# Antibody Fv designs against a GreA/GreB family elongation factor

The target is a GreA/GreB family elongation factor from Phenylobacterium sp.

Target sequence: MISHPSSSARPPAVYITRADYEQLSPRAEALRHTVVGQSLQTELERAILAPDRSTRAFVKLGSTIAYEDLANGAVRRLKLCLPEDASLDDMRLSVLTPVGAALIGASVGQVFEYVVSDGRVRRLRVLEVGDDA

Starting Fv, numbered sequentially along each chain: VH: DVQLQESGPSLVKPSQTLSLTCSVTGDGLPIILRSWIRKFPGNRLEYMGYVAYDGYTRYNPSLKSRISITRDTSKNQYYLDLNSVTTEDTATYYCANFLEYYWGQGTLVTVSA VL: DIVLTQSPATLSVTPGNSVSLSCRASQSINNGLHWYQQKSHESPRLLIKYTNQLLSGIPSRFSGSGSGTDFTLSINSVETEDFGMYFCQQVSSLPFTFGGGTKLEIK

Computed backbone of the complex, before any changes:
Amino acid sequence: MISHPSSSARPPAVYITRADYEQLSPRAEALRHTVVGQSLQTELERAILAPDRSTRAFVKLGSTIAYEDLANGAVRRLKLCLPEDASLDDMRLSVLTPVGAALIGASVGQVFEYVVSDGRVRRLRVLEVGDDA
Amino acid sequence: DVQLQESGPSLVKPSQTLSLTCSVTGDGLPIILRSWIRKFPGNRLEYMGYVAYDGYTRYNPSLKSRISITRDTSKNQYYLDLNSVTTEDTATYYCANFLEYYWGQGTLVTVSA
Amino acid sequence: DIVLTQSPATLSVTPGNSVSLSCRASQSINNGLHWYQQKSHESPRLLIKYTNQLLSGIPSRFSGSGSGTDFTLSINSVETEDFGMYFCQQVSSLPFTFGGGTKLEIK
């Protein structure tokens, strides 16, 4: 996950439920020596705790997300989950991946970025968040 | 609930710019991606593009550089400008939230001399 | 652009009978297909999103199925308020595209 420069710009707000914070905080700490763990830890520290009845649509564990690849307009849909529930065949993506860690807490309409293994930055936009649970 | 209302002239001359406004009311929180879609005579629908809360746009390539979608967040309004119109641009124009869950009433714009 | 072909163009049915409307995509769109109804002088209304997810407030006689390139909207026991135009839309790649429509009319 890439943060924006801080001097004259504010990074987009990231939201989290108490339930998700409690699930993710120990996992980010266990992975503190990895890029994804450090990224998730940073996001958890700055995240805004959402009230139970918040009307704000943001990505949670269990959310189904539609997002657009800004380079080509391709739209992908996936369900965000814990690693033990991940399945590529069922389009369930672990939150402990670069894409998943970038998605958690993002609001609809927000652009998020992640760095692919060859160093290129992918820019993606959250289009829709659905919570089937 | 979100309500969307299109407004603007119903008649535009060829070679002029078609300009429409979408006024949005009833927003709770931000489904803030707004689309424009048009329906031609003969029931053909065309997705024109969207604008996001941060001003980012994505346009249908078929409209090339003729289209501009903008917004004024202080007025909760979204705008469509289509340059250099021809009679083939005659259509009913709709604004909608992204993924088209809510559509405005639509406004018929006729392009003729 | 992804082309959607709807068939038939017109479907005549007696109320009480069931019908199926077809939408075929020129390439795989996975499950990224929406179905709309548009009655005369009204804006389109979303019935089904992502192939088979019925929107709240839409009667359960409507259902959707399919995947990849072939999709079907089914209406079990058509009622008089169901007559009108039906459009499919792919939401797998921008620009989103629509089918040419199927007119459902009374027989």

All structures and outcomes here are unverified computational predictions, not measurements.

## Round 1

Were the binder to change heavy alanine 52 to glutamate and heavy arginine 58 to tryptophan, the predicted result would be a large loss of binding. In the starting CDR-H2, Ala52 grazes target Arg125, while Arg58 forms a salt bridge with target Glu68 and a hydrogen bond to the target Leu70 backbone. Tryptophan cannot supply that charge, but the variant has no reliable pose and the two effects cannot be separated.

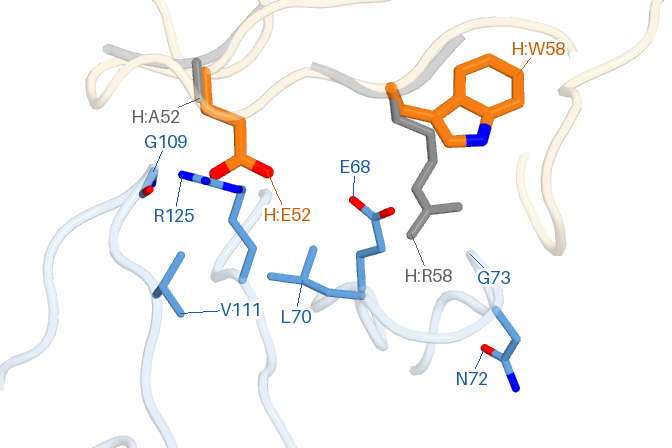
Heavy Glu52 and Trp58 overlaid on the earlier pose near target Glu68, Leu70 and Arg125, with old side chains gray, new ones orange and the target blue. In every panel, a dashed line is a polar contact in that particular model; the description keeps to bonds found in a majority of the models.

## Round 2

Predicted binding deteriorates sharply after changing heavy aspartate 54 to tyrosine and heavy tyrosine 56 to threonine. In CDR-H2, Asp54 pairs with target Arg125, and Tyr56 lies against target Leu70 and Arg125. No dependable pose emerges. Losing the salt bridge is a plausible cause, though neither substitution is tested alone.

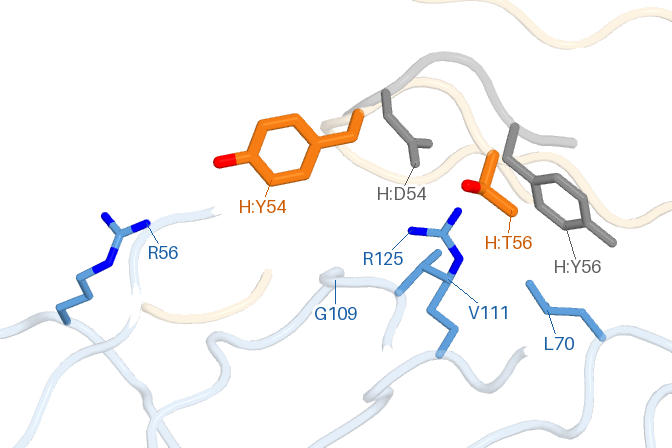
Heavy Tyr54 and Thr56 overlaid on the earlier pose near target Leu70 and Arg125.

## Round 3

For heavy tyrosine 56 to arginine, predicted binding is much lower. The model cannot place this variant confidently. A positive side chain replaces a ring resting on target Arg125, so repulsion is a likely explanation.

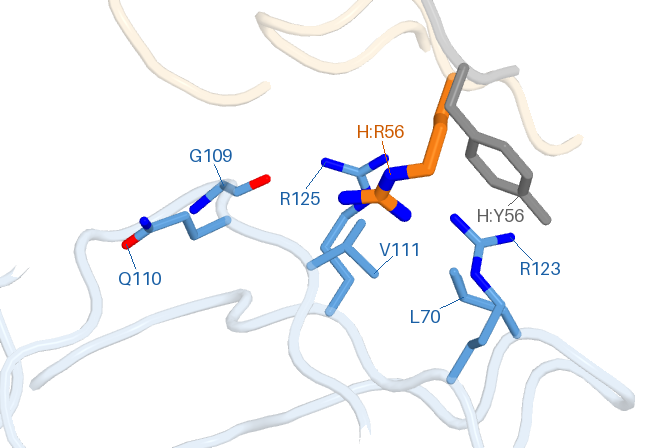
Heavy Arg56 overlaid on the earlier pose near target Leu70, Arg123 and Arg125.

## Round 4

Calculations indicate that heavy isoleucine 32 to proline with heavy tyrosine 50 to phenylalanine is roughly neutral toward complex formation. The pose shifts, and heavy position 32 in CDR-H1 goes from brushing target Val108 to brushing target Glu128. Without its hydroxyl, heavy position 50 in CDR-H2 loses a hydrogen bond to target Glu68 and lies against target Leu127. Heavy Tyr56 now bonds to that glutamate, perhaps compensating. The starting design remains the running best.

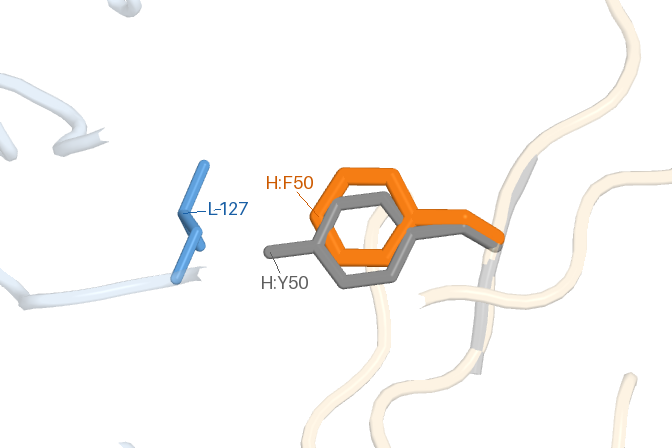
Heavy Tyr50 to Phe beside target Leu127, with the old binder overlaid on the new pose.

## Round 5

For binding to the target, heavy tyrosine 56 to glycine is predicted to be beneficial. Glycine gives up the ring's packing against target Leu70 and Arg125, only skimming the latter. That arginine gains a hydrogen bond from heavy Tyr50 and contact with heavy Ala52, suggesting that the vacated space lets it settle against CDR-H2. This becomes the running best.

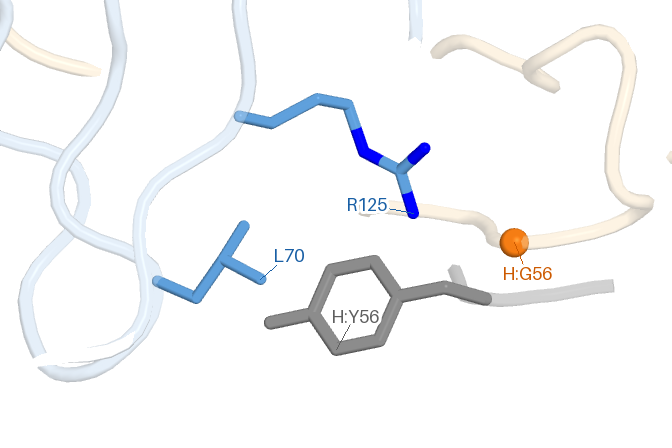
Heavy Tyr56 to Gly beside target Leu70 and Arg125.

## Round 6

Changing heavy glycine 56 to asparagine and heavy leucine 99 to phenylalanine would bring a large predicted loss of binding. Asn56, like glycine, hardly reaches target Arg125. In CDR-H3, Phe99 extends leucine's contact with target Glu128 to target Ala66 and Leu127, while light Leu94 loses its packing against target Glu68 and Gly73. These contacts do not readily explain so large a drop.

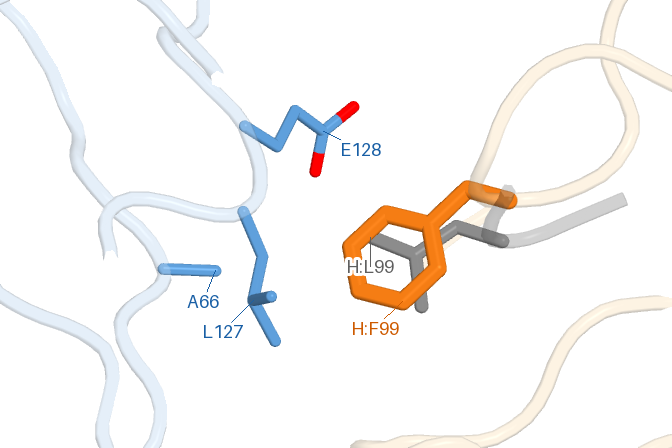
Heavy Leu99 to Phe beside target Ala66, Leu127 and Glu128.

## Round 7

Modelled binding improves after changing heavy isoleucine 32 to glycine and heavy leucine 99 to phenylalanine. Heavy position 32 has no lasting target contact before or after. Phe99 covers target Leu127 as well as Glu128, a reasonable fit for a broad hydrophobic ring. Heavy Ile31 gains contact with target Val108 and light Lys49 a salt bridge with target Glu128, although heavy Tyr50 lets go of target Arg125 and heavy Phe98 of target Leu127.

Neither substitution can take sole credit, and both enter the running best alongside heavy Gly56. Since Phe99 is acceptable here, Asn56 becomes the likelier culprit in round 6.

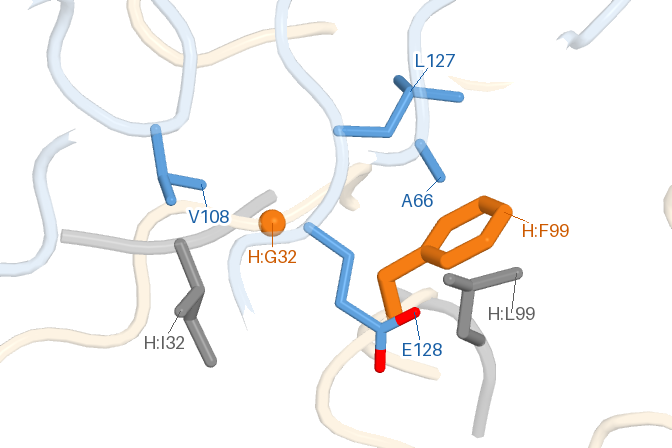
Heavy Ile32 to Gly and Leu99 to Phe, with target Val108, Leu127 and Glu128.

## Round 8

For light leucine 94 to glutamine, predicted binding is steady. This CDR-L3 residue stops packing against target Glu68 but keeps its contact and backbone hydrogen bond with target Gly73. A bond between main chains can survive a side-chain swap, which probably explains the tolerance. The running best is unchanged.

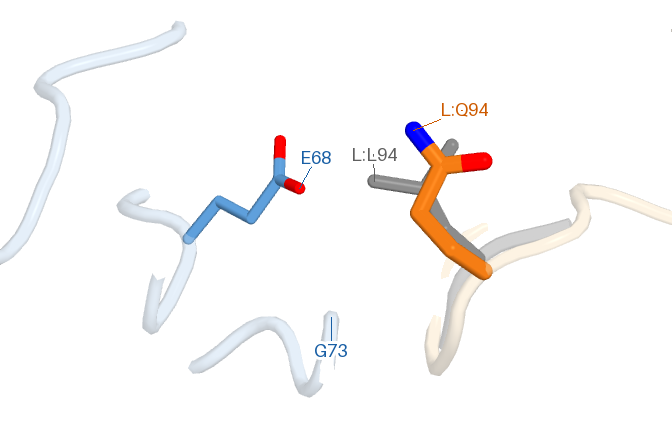
Light Leu94 to Gln beside target Glu68 and Gly73.

## Round 9

Calculations indicate that light tyrosine 50 to asparagine disfavors complex formation. In CDR-L2, the tyrosine lies against target Arg77 and Glu128 and hydrogen bonds to the glutamate. Asparagine touches and bonds to the arginine only, apparently too short to span both. A new bond from heavy Tyr101 to target Glu128 does not make up the difference.

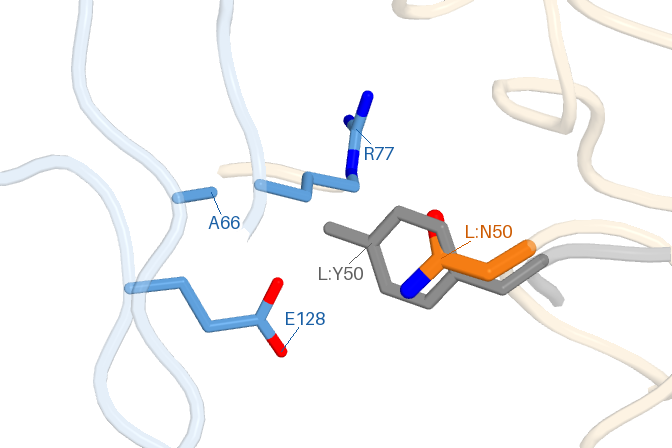
Light Tyr50 to Asn beside target Arg77 and Glu128.

## Round 10

Heavy leucine 33 to valine with light serine 92 to asparagine is predicted to be detrimental to binding. In CDR-H1, the shorter Val33 only brushes target Leu127, where leucine packs properly, and heavy Phe99 also loses that contact. In CDR-L3, Asn92 preserves serine's backbone hydrogen bond with target Val75. This round alone cannot apportion the loss.

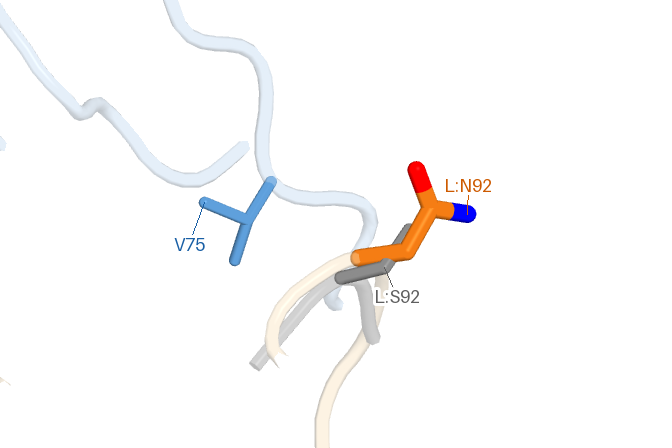
Light Ser92 to Asn beside target Val75.

## Round 11

Were the binder to change heavy alanine 52 to tyrosine, the predicted result would be a large loss of binding. Tyrosine retains alanine's contact with target Arg125 and adds packing and a hydrogen bond at the target Gly109 backbone. These added contacts do not explain the outcome, though the ring may be too bulky for the site.

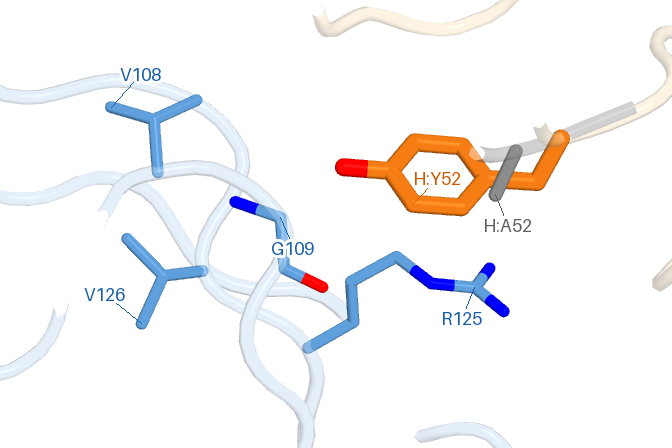
Heavy Ala52 to Tyr beside target Gly109 and Arg125.

## Round 12

Predicted binding remains comparable after changing heavy leucine 33 to valine and light leucine 94 to glutamine. Val33 again loosens from target Leu127, but heavy Tyr50 gains contact there and heavy Phe99 keeps its own. Gln94 retains leucine's contacts with target Glu68 and Gly73. Valine thus seems tolerable, which casts suspicion on light Asn92 in round 10 without proving it responsible. The running best stands.

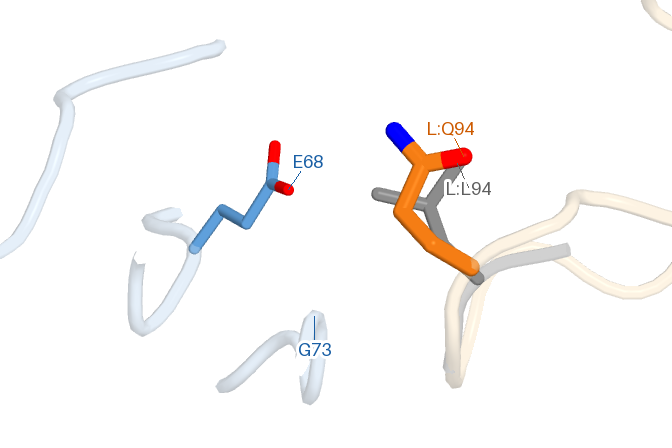
Light Leu94 to Gln, with target Glu68 and Gly73.

## Round 13

For heavy tyrosine 50 to serine with light tyrosine 50 to histidine, predicted binding is much lower, and no trustworthy pose is found. The heavy tyrosine packs and hydrogen bonds at target Glu68, and the light one does both at target Glu128. Shorter replacements may fail to reach these glutamates, though their separate effects are unknown.

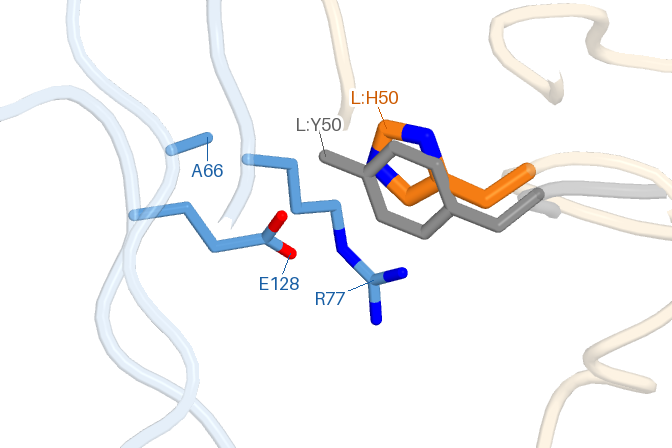
Light His50 overlaid on the earlier pose near target Arg77 and Glu128.

## Round 14

Calculations indicate that heavy arginine 58 to tyrosine strongly disfavors complex formation. Arginine pairs with target Glu68, bonds to the target Leu70 backbone and rests against target Gly73, whereas tyrosine merely grazes the glutamate. This isolated substitution suggests that the site needs a long, positive hydrogen-bond donor, consistent with round 1.

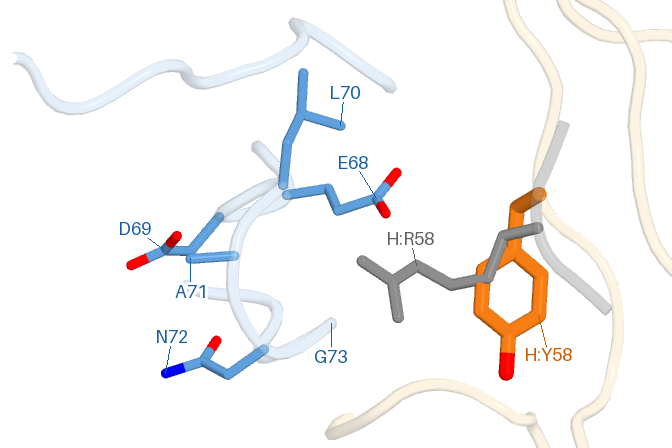
Heavy Arg58 to Tyr beside target Glu68, Leu70 and Gly73.

## Round 15

Light tyrosine 50 to asparagine with light serine 92 to isoleucine is predicted to be highly detrimental to binding. With no reliable pose, the fate of the original contacts with target Arg77, Glu128 and Val75 is unknown. Asn50 alone costs less in round 9, so the branched Ile92 probably adds harm, perhaps by disturbing the backbone pairing with target Val75.

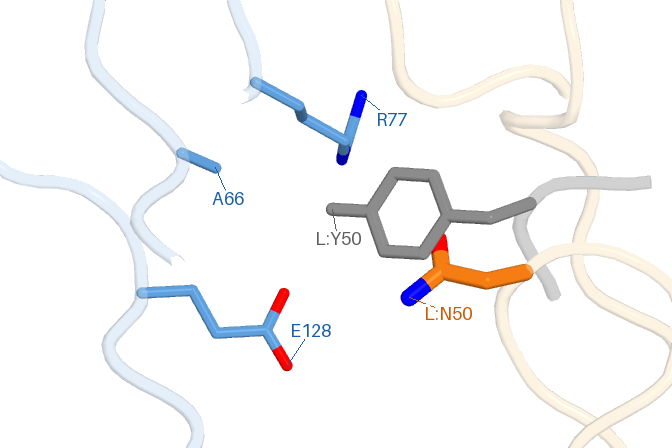
Light Tyr50 to Asn near target Arg77 and Glu128.

## Round 16

Changing light tyrosine 50 to arginine would bring a large predicted loss of binding. Arginine replaces tyrosine's hydrogen bond to target Glu128 with a salt bridge and bonds to the target Ala133 backbone, but it also puts positive charge against target Arg77. Repulsion and the missing ring likely outweigh the gains.

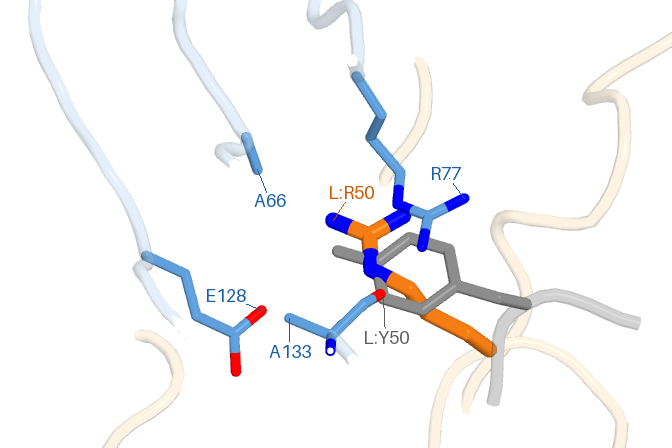
Light Tyr50 to Arg beside target Arg77, Glu128 and Ala133.

## Round 17

Modelled binding deteriorates sharply after changing heavy arginine 58 to tryptophan and light phenylalanine 96 to tryptophan. The variant cannot be placed with confidence. Losing the salt bridge to target Glu68 could suffice, given round 14, so little can be concluded about enlarging the CDR-L3 ring that rests on target Val75.

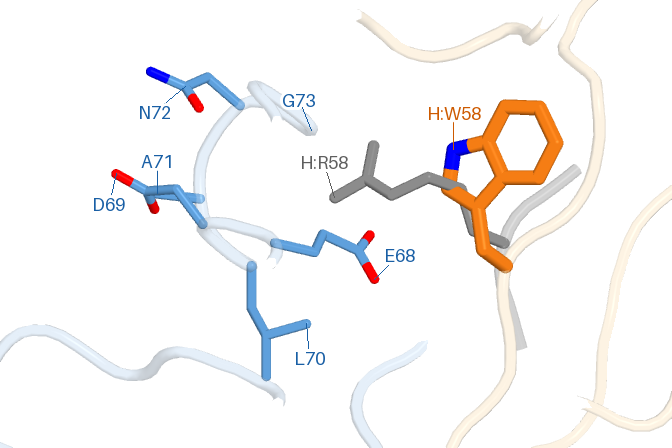
Heavy Arg58 to Trp near target Glu68, Leu70 and Gly73.

## What the target wants from a binder

The best design overall comes from round 7 and carries heavy isoleucine 32 to glycine, tyrosine 56 to glycine and leucine 99 to phenylalanine. Its predicted binding is far better than the start's, with moderate confidence in the interface.

Final sequence: VH: DVQLQESGPSLVKPSQTLSLTCSVTGDGLPIGLRSWIRKFPGNRLEYMGYVAYDGGTRYNPSLKSRISITRDTSKNQYYLDLNSVTTEDTATYYCANFFEYYWGQGTLVTVSA VL: DIVLTQSPATLSVTPGNSVSLSCRASQSINNGLHWYQQKSHESPRLLIKYTNQLLSGIPSRFSGSGSGTDFTLSINSVETEDFGMYFCQQVSSLPFTFGGGTKLEIK

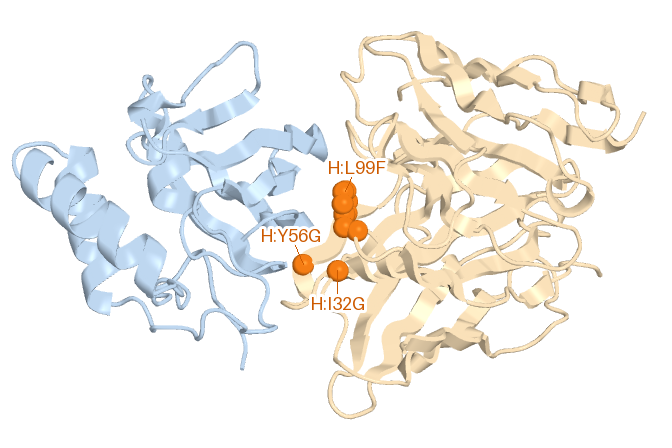
The final complex, with the target pale blue, the binder pale orange and side chains that differ from the start as orange spheres.

The predictions favor a binder that matches the charges on the target's strands. Heavy Arg58 at target Glu68 has the clearest support, along with light Tyr50, whose uncharged ring and hydroxyl suit the neighboring target Arg77 and Glu128. The final model also pairs heavy Asp54 with target Arg125, light Lys49 with target Glu128 and heavy Tyr50 with target Glu68, though none is tested alone.

Near target Arg125, the predictions favor small residues: alanine at heavy 52 and glycine at heavy 56. Hydrophobic side chains cover the nonpolar spots, with heavy Leu33 and Phe99 on target Leu127, heavy Ile31 on target Val108 and light Phe96 on target Val75. Light positions 92 and 94 bond through their backbones to target Val75 and Gly73. Light 94 accepts leucine or glutamine, while serine is the safest choice at light 92.

The predictions argue against aromatic replacements for heavy Arg58, bulk at heavy 52, a shorter side chain at light 50, and arginine at heavy 56 or light 50, where it would face a target arginine.